Scientist: A tryptophan sits on a helix of our target, an ABM domain-containing protein from Rhodospirillales, at the site facing our antibody Fv.

The target sequence is: MVTEFADILVKPGMEQDFIAGAQKSKPLFLASKGCHGMSVQRLVEEPTRFVLLVQWESVAAHEAFRATEAFTQWRANVSACFEKPPQVWHGEVVI

The starting Fv is: VH: EVQLVQSGAEVKKPGESLRISCKGSGYTFANYFIEWVRQMPGKGLEWMGDILPRNSVTTYSPSFQGHVTISADKSISTAYLQWSSLKASDTAMYYCARTDGYEYWAFDYWGQGTLVTVSS VL: DIVMTQTPLSLPVTPGEPASISCKSSQSLLGRLGRNTYLTWYLQKPGQSPQLLIYWASKRYSGVPDRFSGSGSGTDFTLKISRVEAEDVGVYYCQNTYSRLSTFGQGTKLEIK

Computed backbone of the complex, before any changes:
């Protein structure tokens, strides 16, 4: 089990558009093989910055999702909101 | 198999309107940005702006804001670049290109170009 | 705007020799978390559309020969060709892919002597 973290900076004034696009996309993640959960958090200290949190069975499961039509739909639902390219990495629970 | 096919060369006079097109195939057109790039004769590449056809959100370079209109018709997988009144300085090659707008903001596929000549 | 400055603007080379092209950005292109650097290289061969060579400063695009390599971080970037071939002739462009307002370098024309 790994957690995908995506650091997402949105254009000022497009925060609600991003939230709506992410809400629309949540089923695309949850239906994906090896996905065990998806959420988006807004940084309290920086309200135009968001973190996508996805629980994946493995990094390979996440990479397989990136090759699907569902991923291209997620991207299309949100990418017009991006101020900068998202930064993506993975963590595993150690405690 | 991804292809971007642009409309043919144009010869125009100053003051005329023009719309050129870029048709995408081999992928889900609506889900990728179409980028427009100008190359003046003997000069380098200049980014003009882009559009995501899915929702028609556009971004213009400050240098081109108000001078061109970018649009798309996703039902026929086509993006457009449009002038209401051409100038001789609009003589250039115009490219469309694709980007995914996520982690890879690189332009991975390019159209063949549309040469626009504006002369009196 | 992020200004991209290429040097040299013209690069005559002897076939089989290495070539090196510099690109400098007015701002860092390093992502916030230090993972990726958003600098892209293209080749425009004579009479052709540009083609993608390198993204993320150093990652070769599919089908690009391994004689092409990119390096650098922050504001200073280099494209290297280990052994120039005749098919490598054309104009090389660097591009800021760090912001939505994309900008290109002026281009470097590579020619065979």
């Amino acid at each position: 089990m790994v957690t995908e973290f995506a650091d997402i900076l949105v254009k000022p004034g497009m925060e609600q558009d991003f939230i709506a696009g992410a809400q629309k996309s949540k089923p695309l993640f949850l239906a994906s093989k090896g996905c065990h959960g998806m959420s988006v958090q807004r940084l309290v200290e920086e309200p135009t910055r968001f973190v996508l949190l996805v629980q994946w069975e493995s990094v390979a499961a996440h990479e397989a999702f990136r090759a699907t039509e569902a991923f291209t739909q997620w991207r299309a639902n949100v990418s017009a909101c991006f101020e900068k390219p998202p930064q993506v990495w993975h963590g595993e629970v150690v405690i | 198999e991804v292809q971007l096919v642009q409309s043919g060369a144009e010869v125009k006079k100053p003051g005329e309107s023009l719309r050129i097109s870029c048709k995408g195939s081999g992928y889900t057109f609506a889900n990728y940005f179409i980028e427009w790039v100008r190359q003046m004769p003997g000069k380098g590449l200049e980014w003009m702006g882009d559009i995501l056809p899915r929702n028609s959100v556009t971004t213009y370079s400050p240098s081109f804001q108000g001078h061109v209109t970018i649009s798309a018709d996703k039902s026929i997988s086509t993006a457009y670049l449009q002038w209401s009144s051409l100038k001789a300085s609009d003589t250039a090659m115009y490219y469309c290109a694709r980007t995914d707008g996520y982690e890879y903001w690189a332009f991975d596929y390019w159209g063949q170009g549309t040469l626009v000549t504006v002369s009196s | 705007d992020i200004v991209m400055t290429q040097t040299p603007l013209s690069l005559p080379v002897t076939p089989g020799e290495p070539a090196s092209i510099s690109c400098k950005s007015s701002q860092s292109l390093l992502g916030r978390l230090g993972r990726n650097t958003y600098l892209t290289w293209y080749l425009q061969k004579p009479g052709q559309s540009p083609q993608l060579l390198i993204y993320w400063a150093s990652k070769r695009y599919s089908g690009v020969p391994d004689r092409f390599s990119g390096s650098g971080s922050g504001t200073d970037f280099t494209l290297k060709i280990s052994r120039v071939e005749a098919e490598d002739v054309g104009v090389y462009y660097c591009q800021n892919t760090y912001s939505r307002l994309s900008t290109f370098g002026q281009g470097t024309k590579l020619e065979i002597k």

Numbering is sequential along each chain. Residues marked heavy or light are the antibody's, and the rest are the target's. How certain are your answers?

Colleague: The structures and binding effects are computed, not measured, and may be mistaken.

Scientist: Does the first trial, heavy Y32R/light Y38I, enhance binding?

Colleague: No, it sharply reduces predicted binding. Heavy Tyr32 hydrogen-bonds to Arg75, and light Tyr38 rests against Pro85 and Gln87. The variant cannot be placed reliably, so repulsion between the new arginine and Arg75 is only a possibility.

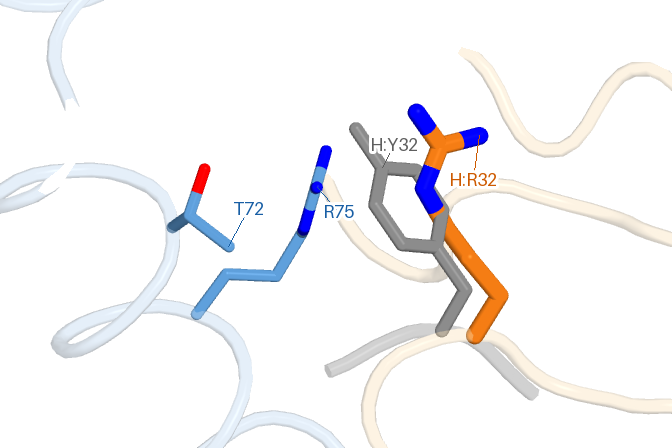
Heavy Y32R is shown near Thr72 and Arg75, with the old side chain gray, the new one orange and target residues blue. Each close-up shows one of several predicted models, with close polar atoms joined by dashes; only those that persist from model to model count as bonds in the text.

Scientist: Would heavy Y32F/V57I bind less well than the starting design?

Colleague: No, about as well, by prediction, so the start stays. Heavy Phe32 loses the hydrogen bond but still lies against Arg75, and heavy Ile57 meets Ala80 as valine does. The tyrosine hydroxyl seems dispensable.

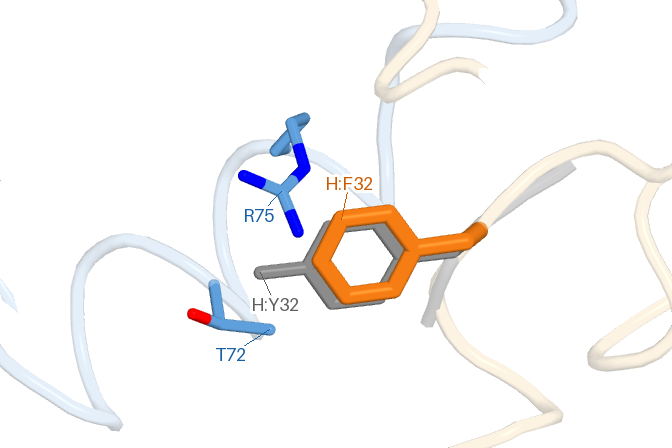
Heavy Y32F is shown with target Thr72 and Arg75.

Scientist: Up, down or flat after heavy Y102E/E103Q?

Colleague: Far down, in the prediction. Heavy Tyr102 nestles among Phe71, Trp74, Arg75, Phe82 and Pro86 and hydrogen-bonds to Trp74, while heavy Glu103 forms a salt bridge with Arg66. No dependable pose emerges. Putting charge in an aromatic pocket and neutralizing the bridge could both hurt.

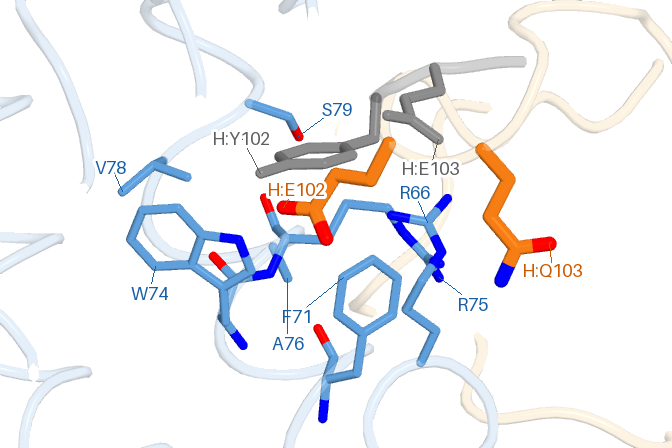
Heavy Y102E/E103Q is overlaid on the earlier pose, near target Arg66, Phe71 and Trp74.

Scientist: Does heavy E103Y/W105Y make the antibody less effective?

Colleague: Yes, it is predicted to bind far less effectively, with no clear placement. The charge that pairs with Arg66 is gone, as is the broad heavy Trp105 ring covering Phe82, Lys84 and Pro85. Either loss might be responsible.

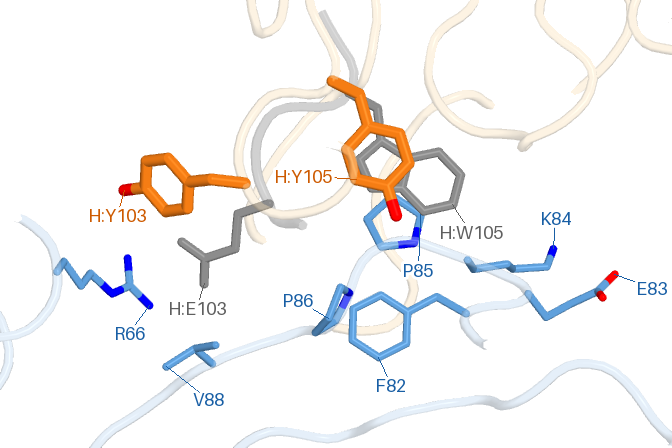
Heavy E103Y/W105Y is shown with target Arg66, Phe82, Lys84 and Pro85.

Scientist: Before I order heavy W105V/light N36H, does it hurt binding?

Colleague: Yes, predicted binding suffers. Heavy Val105 reaches Pro85 but not Phe82 or Lys84, and light Arg100 loses its hydrogen bond to the Ser79 backbone. Light His36 only grazes Gln87, like the asparagine, so the missing ring is the likelier cause.

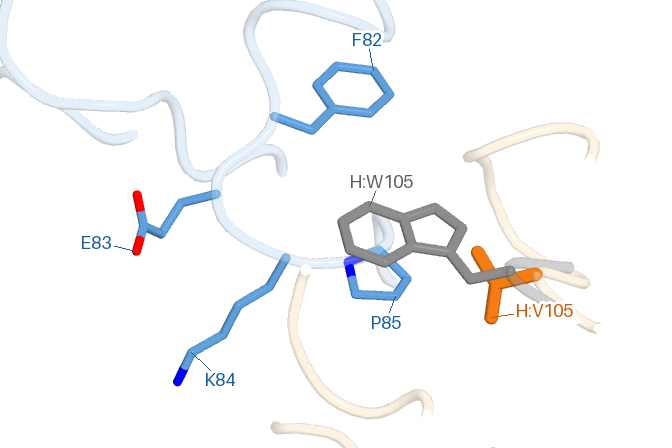
Heavy W105V is shown with target Phe82, Lys84 and Pro85.

Scientist: Is heavy F33Y/light L33F a weaker or stronger partner?

Colleague: Much weaker, the prediction suggests. Heavy Phe33 sits against Ser79 and Ala80, and light Leu33 against Asp7, Gln87 and Trp89. Both replacements add bulk and may crowd the target, but the pose is too uncertain to tell.

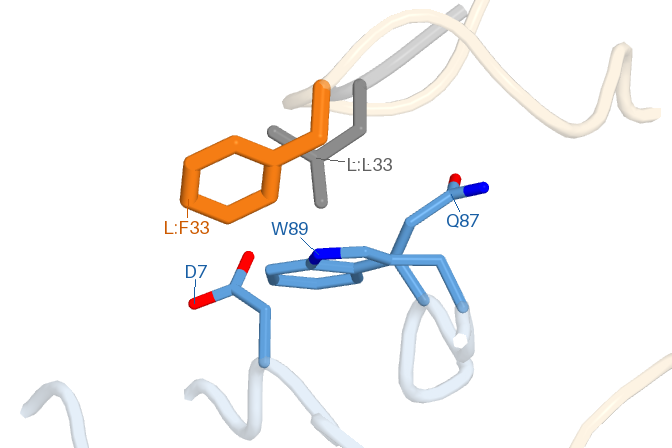
Light L33F is shown with target Asp7, Gln87 and Trp89.

Scientist: Does heavy R54N/light Y38P enhance binding?

Colleague: No, it reduces modelled binding. Heavy Arg54 lies on Ala76 and hydrogen-bonds to Asn77, though near the like-charged Lys24. Asparagine removes that repulsion but only brushes Ala76. Light Pro38, meanwhile, gives up the tyrosine's contacts with Pro85 and Gln87.

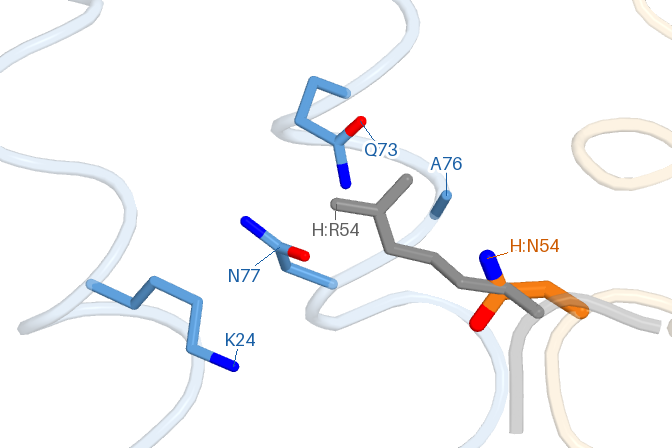
Heavy R54N is shown with target Lys24, Ala76 and Asn77.

Scientist: Would light L33I/N36Y bind less well than the best design so far?

Colleague: No, it is expected to bind better, and both edits carry forward. Light Ile33 keeps leucine's contacts and adds a hydrogen bond from its backbone to Gln87. Light Tyr36 settles against Gln87, which asparagine hardly reaches. A closer fit to this strand may explain the gain, though neither edit is isolated.

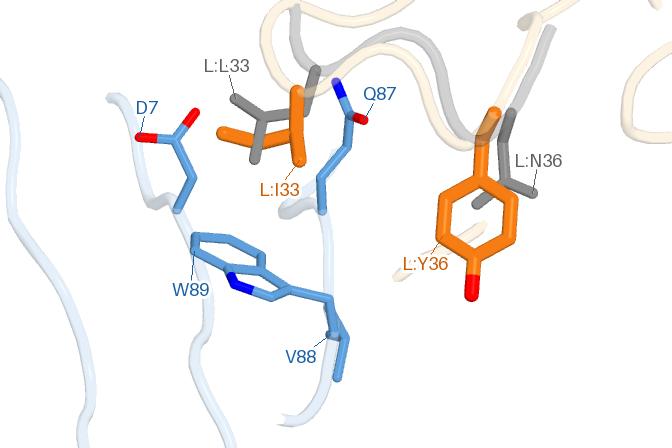
Light L33I/N36Y is shown with target Asp7, Gln87 and Trp89.

Scientist: Up, down or flat after heavy T59R/light G31A?

Colleague: Steeply down, as computed. Heavy Thr59 hydrogen-bonds to Lys11, whereas arginine confronts it with another positive charge. Light Ala31 gains contact with Gln87, but light Ile33 loses its Asp7 contact and Gln87 hydrogen bond, and light Tyr98 its bond to Lys84. Repulsion and a disturbed loop may both contribute.

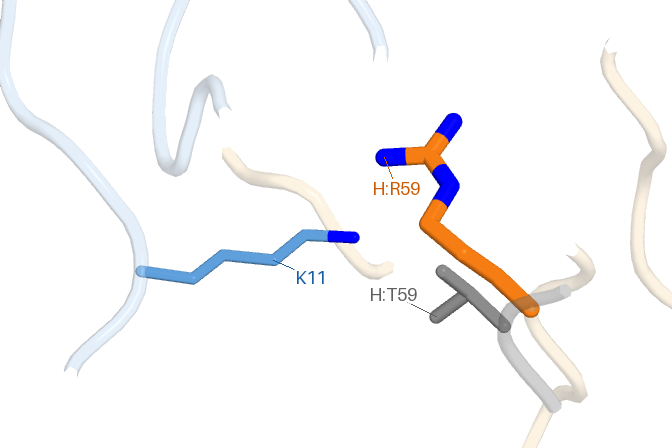
Heavy T59R is shown with target Lys11.

Scientist: Does heavy Y102P render the antibody less effective?

Colleague: Yes, far less in the prediction, which finds no trustworthy pose. This lone edit isolates heavy Tyr102. Proline probably cannot fill the aromatic pocket or replace the bond to Trp74, and it may distort the loop.

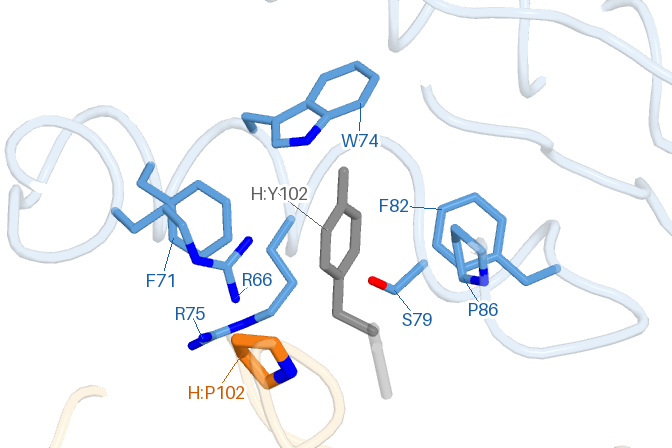
Heavy Y102P is overlaid on the earlier pose, near target Phe71, Trp74, Phe82 and Pro86.

Scientist: Before heavy D100Q/light I33W goes on the order sheet, does it hurt?

Colleague: Yes, computed binding suffers. Heavy Gln100 adds a hydrogen bond to Arg75, but light Trp33 loses the Asp7 contact and the backbone bond to Gln87, and heavy Trp105 leaves Phe82 and Lys84. New hydrogen bonds here and elsewhere apparently cannot offset the lost packing.

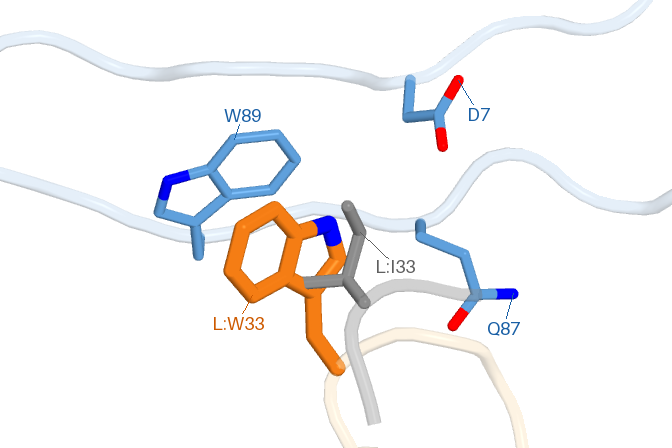
Light I33W is shown with target Asp7, Gln87 and Trp89.

Scientist: Is light G31Q/R32Y a weaker or stronger partner?

Colleague: Apparently neither, by prediction, so it is not kept. Light Gln31 gains packing against Gln87. Light Tyr32 abandons arginine's salt bridge with Asp7 but also escapes the like-charged Arg49. These changes, and shifts elsewhere, may cancel.

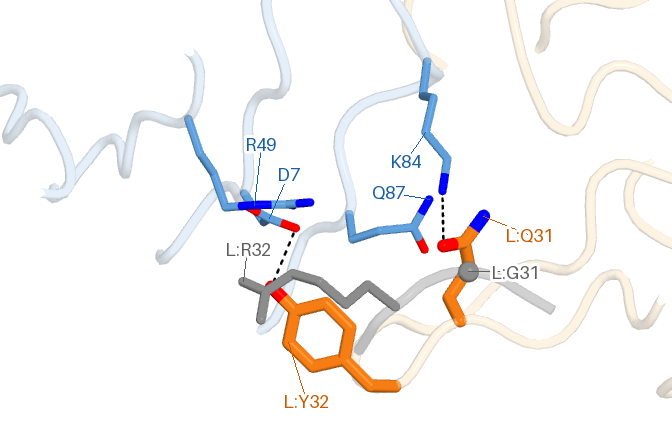
Light G31Q/R32Y is shown with target Asp7, Arg49 and Gln87.

Scientist: Does heavy L52F enhance binding?

Colleague: Yes, it enhances predicted binding and carries forward. In the best design so far, heavy Leu52 only skims Ala76 and Ala80, whereas phenylalanine rests on both. Their small side chains probably leave room for a ring against the helix. Other contacts shift, with heavy Phe33 giving up Ala80.

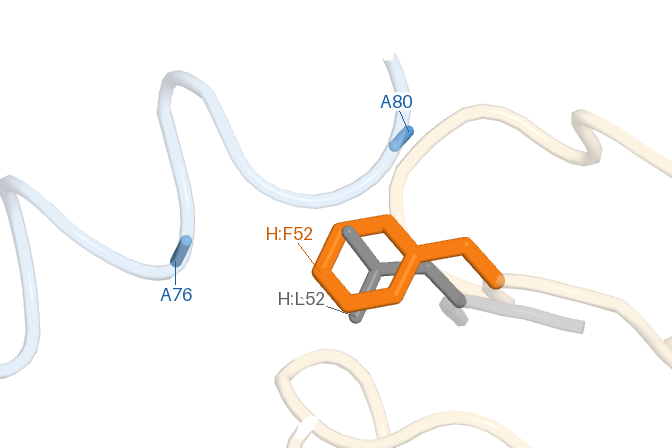
Heavy L52F is shown with target Ala76 and Ala80.

Scientist: Would heavy G101M/light Y38R bind less well than that design?

Colleague: Yes, far less well, as modelled, and without a reliable pose. Heavy Gly101 grazes Ser79 and Phe82, where methionine may not fit. Arginine may also be a poor substitute for light Tyr38, which covers Pro85 and Gln87 and hydrogen-bonds to the latter.

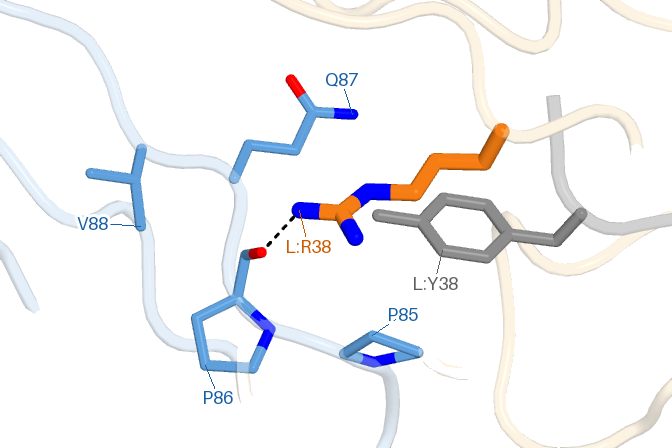
Light Y38R is shown with target Pro85 and Gln87.

Scientist: Up, down or flat after heavy W105Y/light R100Y?

Colleague: Far down, the prediction says. Heavy Tyr105 keeps only Pro85, as valine does. Light Tyr100 lies along Phe82 through Pro85 but forfeits the hydrogen bonds to the backbone of Ser79, Phe82 and Glu83. The new packing seems not to repay the combined losses.

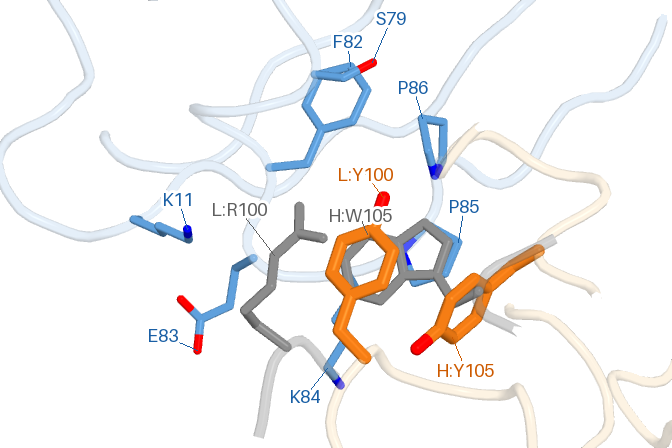
Heavy W105Y/light R100Y is shown with target Ser79 and Phe82 through Pro86.

Scientist: Does heavy E103D/light L101P make the antibody less effective?

Colleague: No, it is predicted to bind more effectively, and both edits stay. Heavy Asp103 keeps the Arg66 salt bridge with a shorter side chain, and light position 101 has no lasting target contact before or after. Light Tyr98 gains Pro85, while some hydrogen bonds to Arg75 and Lys84 disappear. The contacts do not clearly explain the gain.

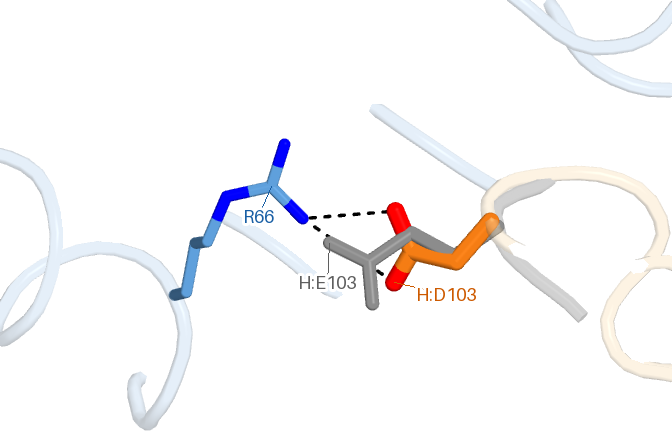
Heavy E103D is shown with target Arg66.

Scientist: Before I order heavy N31K/R54L, does it hurt binding?

Colleague: No, it is essentially neutral in the prediction and is not kept. Heavy Lys31 adds hydrogen bonds to Gln73 and, through its backbone, Arg75. Heavy Leu54 keeps Ala76, shedding both the Asn77 bond and the charge near Lys24. The gains and losses may balance.

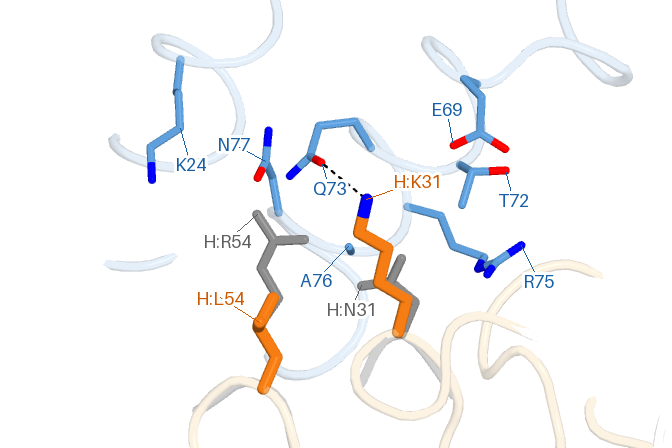
Heavy N31K/R54L is shown with target Lys24, Gln73, Arg75, Ala76 and Asn77.

Scientist: Which design is best overall?

Colleague: The one carrying heavy L52F/E103D and light L33I/N36Y/L101P. It is predicted to bind far better than the start, with a confidently modelled interface.

Its sequence is: VH: EVQLVQSGAEVKKPGESLRISCKGSGYTFANYFIEWVRQMPGKGLEWMGDIFPRNSVTTYSPSFQGHVTISADKSISTAYLQWSSLKASDTAMYYCARTDGYDYWAFDYWGQGTLVTVSS VL: DIVMTQTPLSLPVTPGEPASISCKSSQSLLGRIGRYTYLTWYLQKPGQSPQLLIYWASKRYSGVPDRFSGSGSGTDFTLKISRVEAEDVGVYYCQNTYSRPSTFGQGTKLEIK

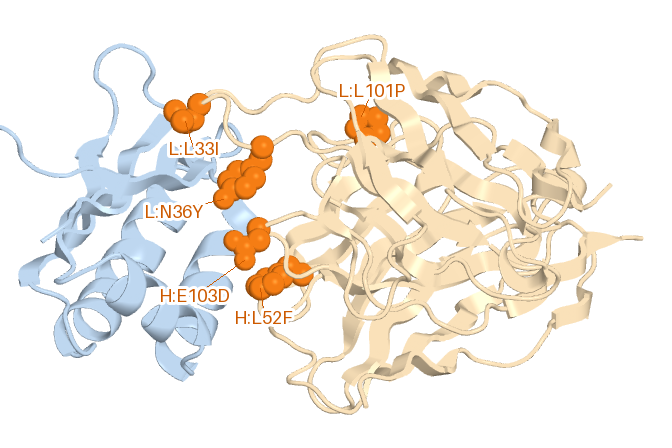
The final complex shows the target in pale blue and the antibody in pale orange, with side chains that differ from the start as orange spheres.

Scientist: So what does this target want from a binder?

Colleague: The predictions favor an aromatic core, with heavy Tyr102 in the pocket beside Trp74 and heavy Phe52 over Ala76 and Ala80. Single edits support both.

From paired edits, less certainly, they favor heavy Trp105 across Phe82, Lys84 and Pro85, an acid at heavy 103 facing Arg66, and light Tyr38 over Pro85 and Gln87. Along the Gln87 strand they prefer a branched aliphatic residue at light 33, with isoleucine alongside light Tyr36 doing best. Heavy 31, 32 and 57 and light 32 appear to tolerate some change.

They argue against shrinking the central aromatic side chains, putting bulky rings at light 33, or adding positive charge at heavy 59 beside Lys11 or heavy 32 beside Arg75.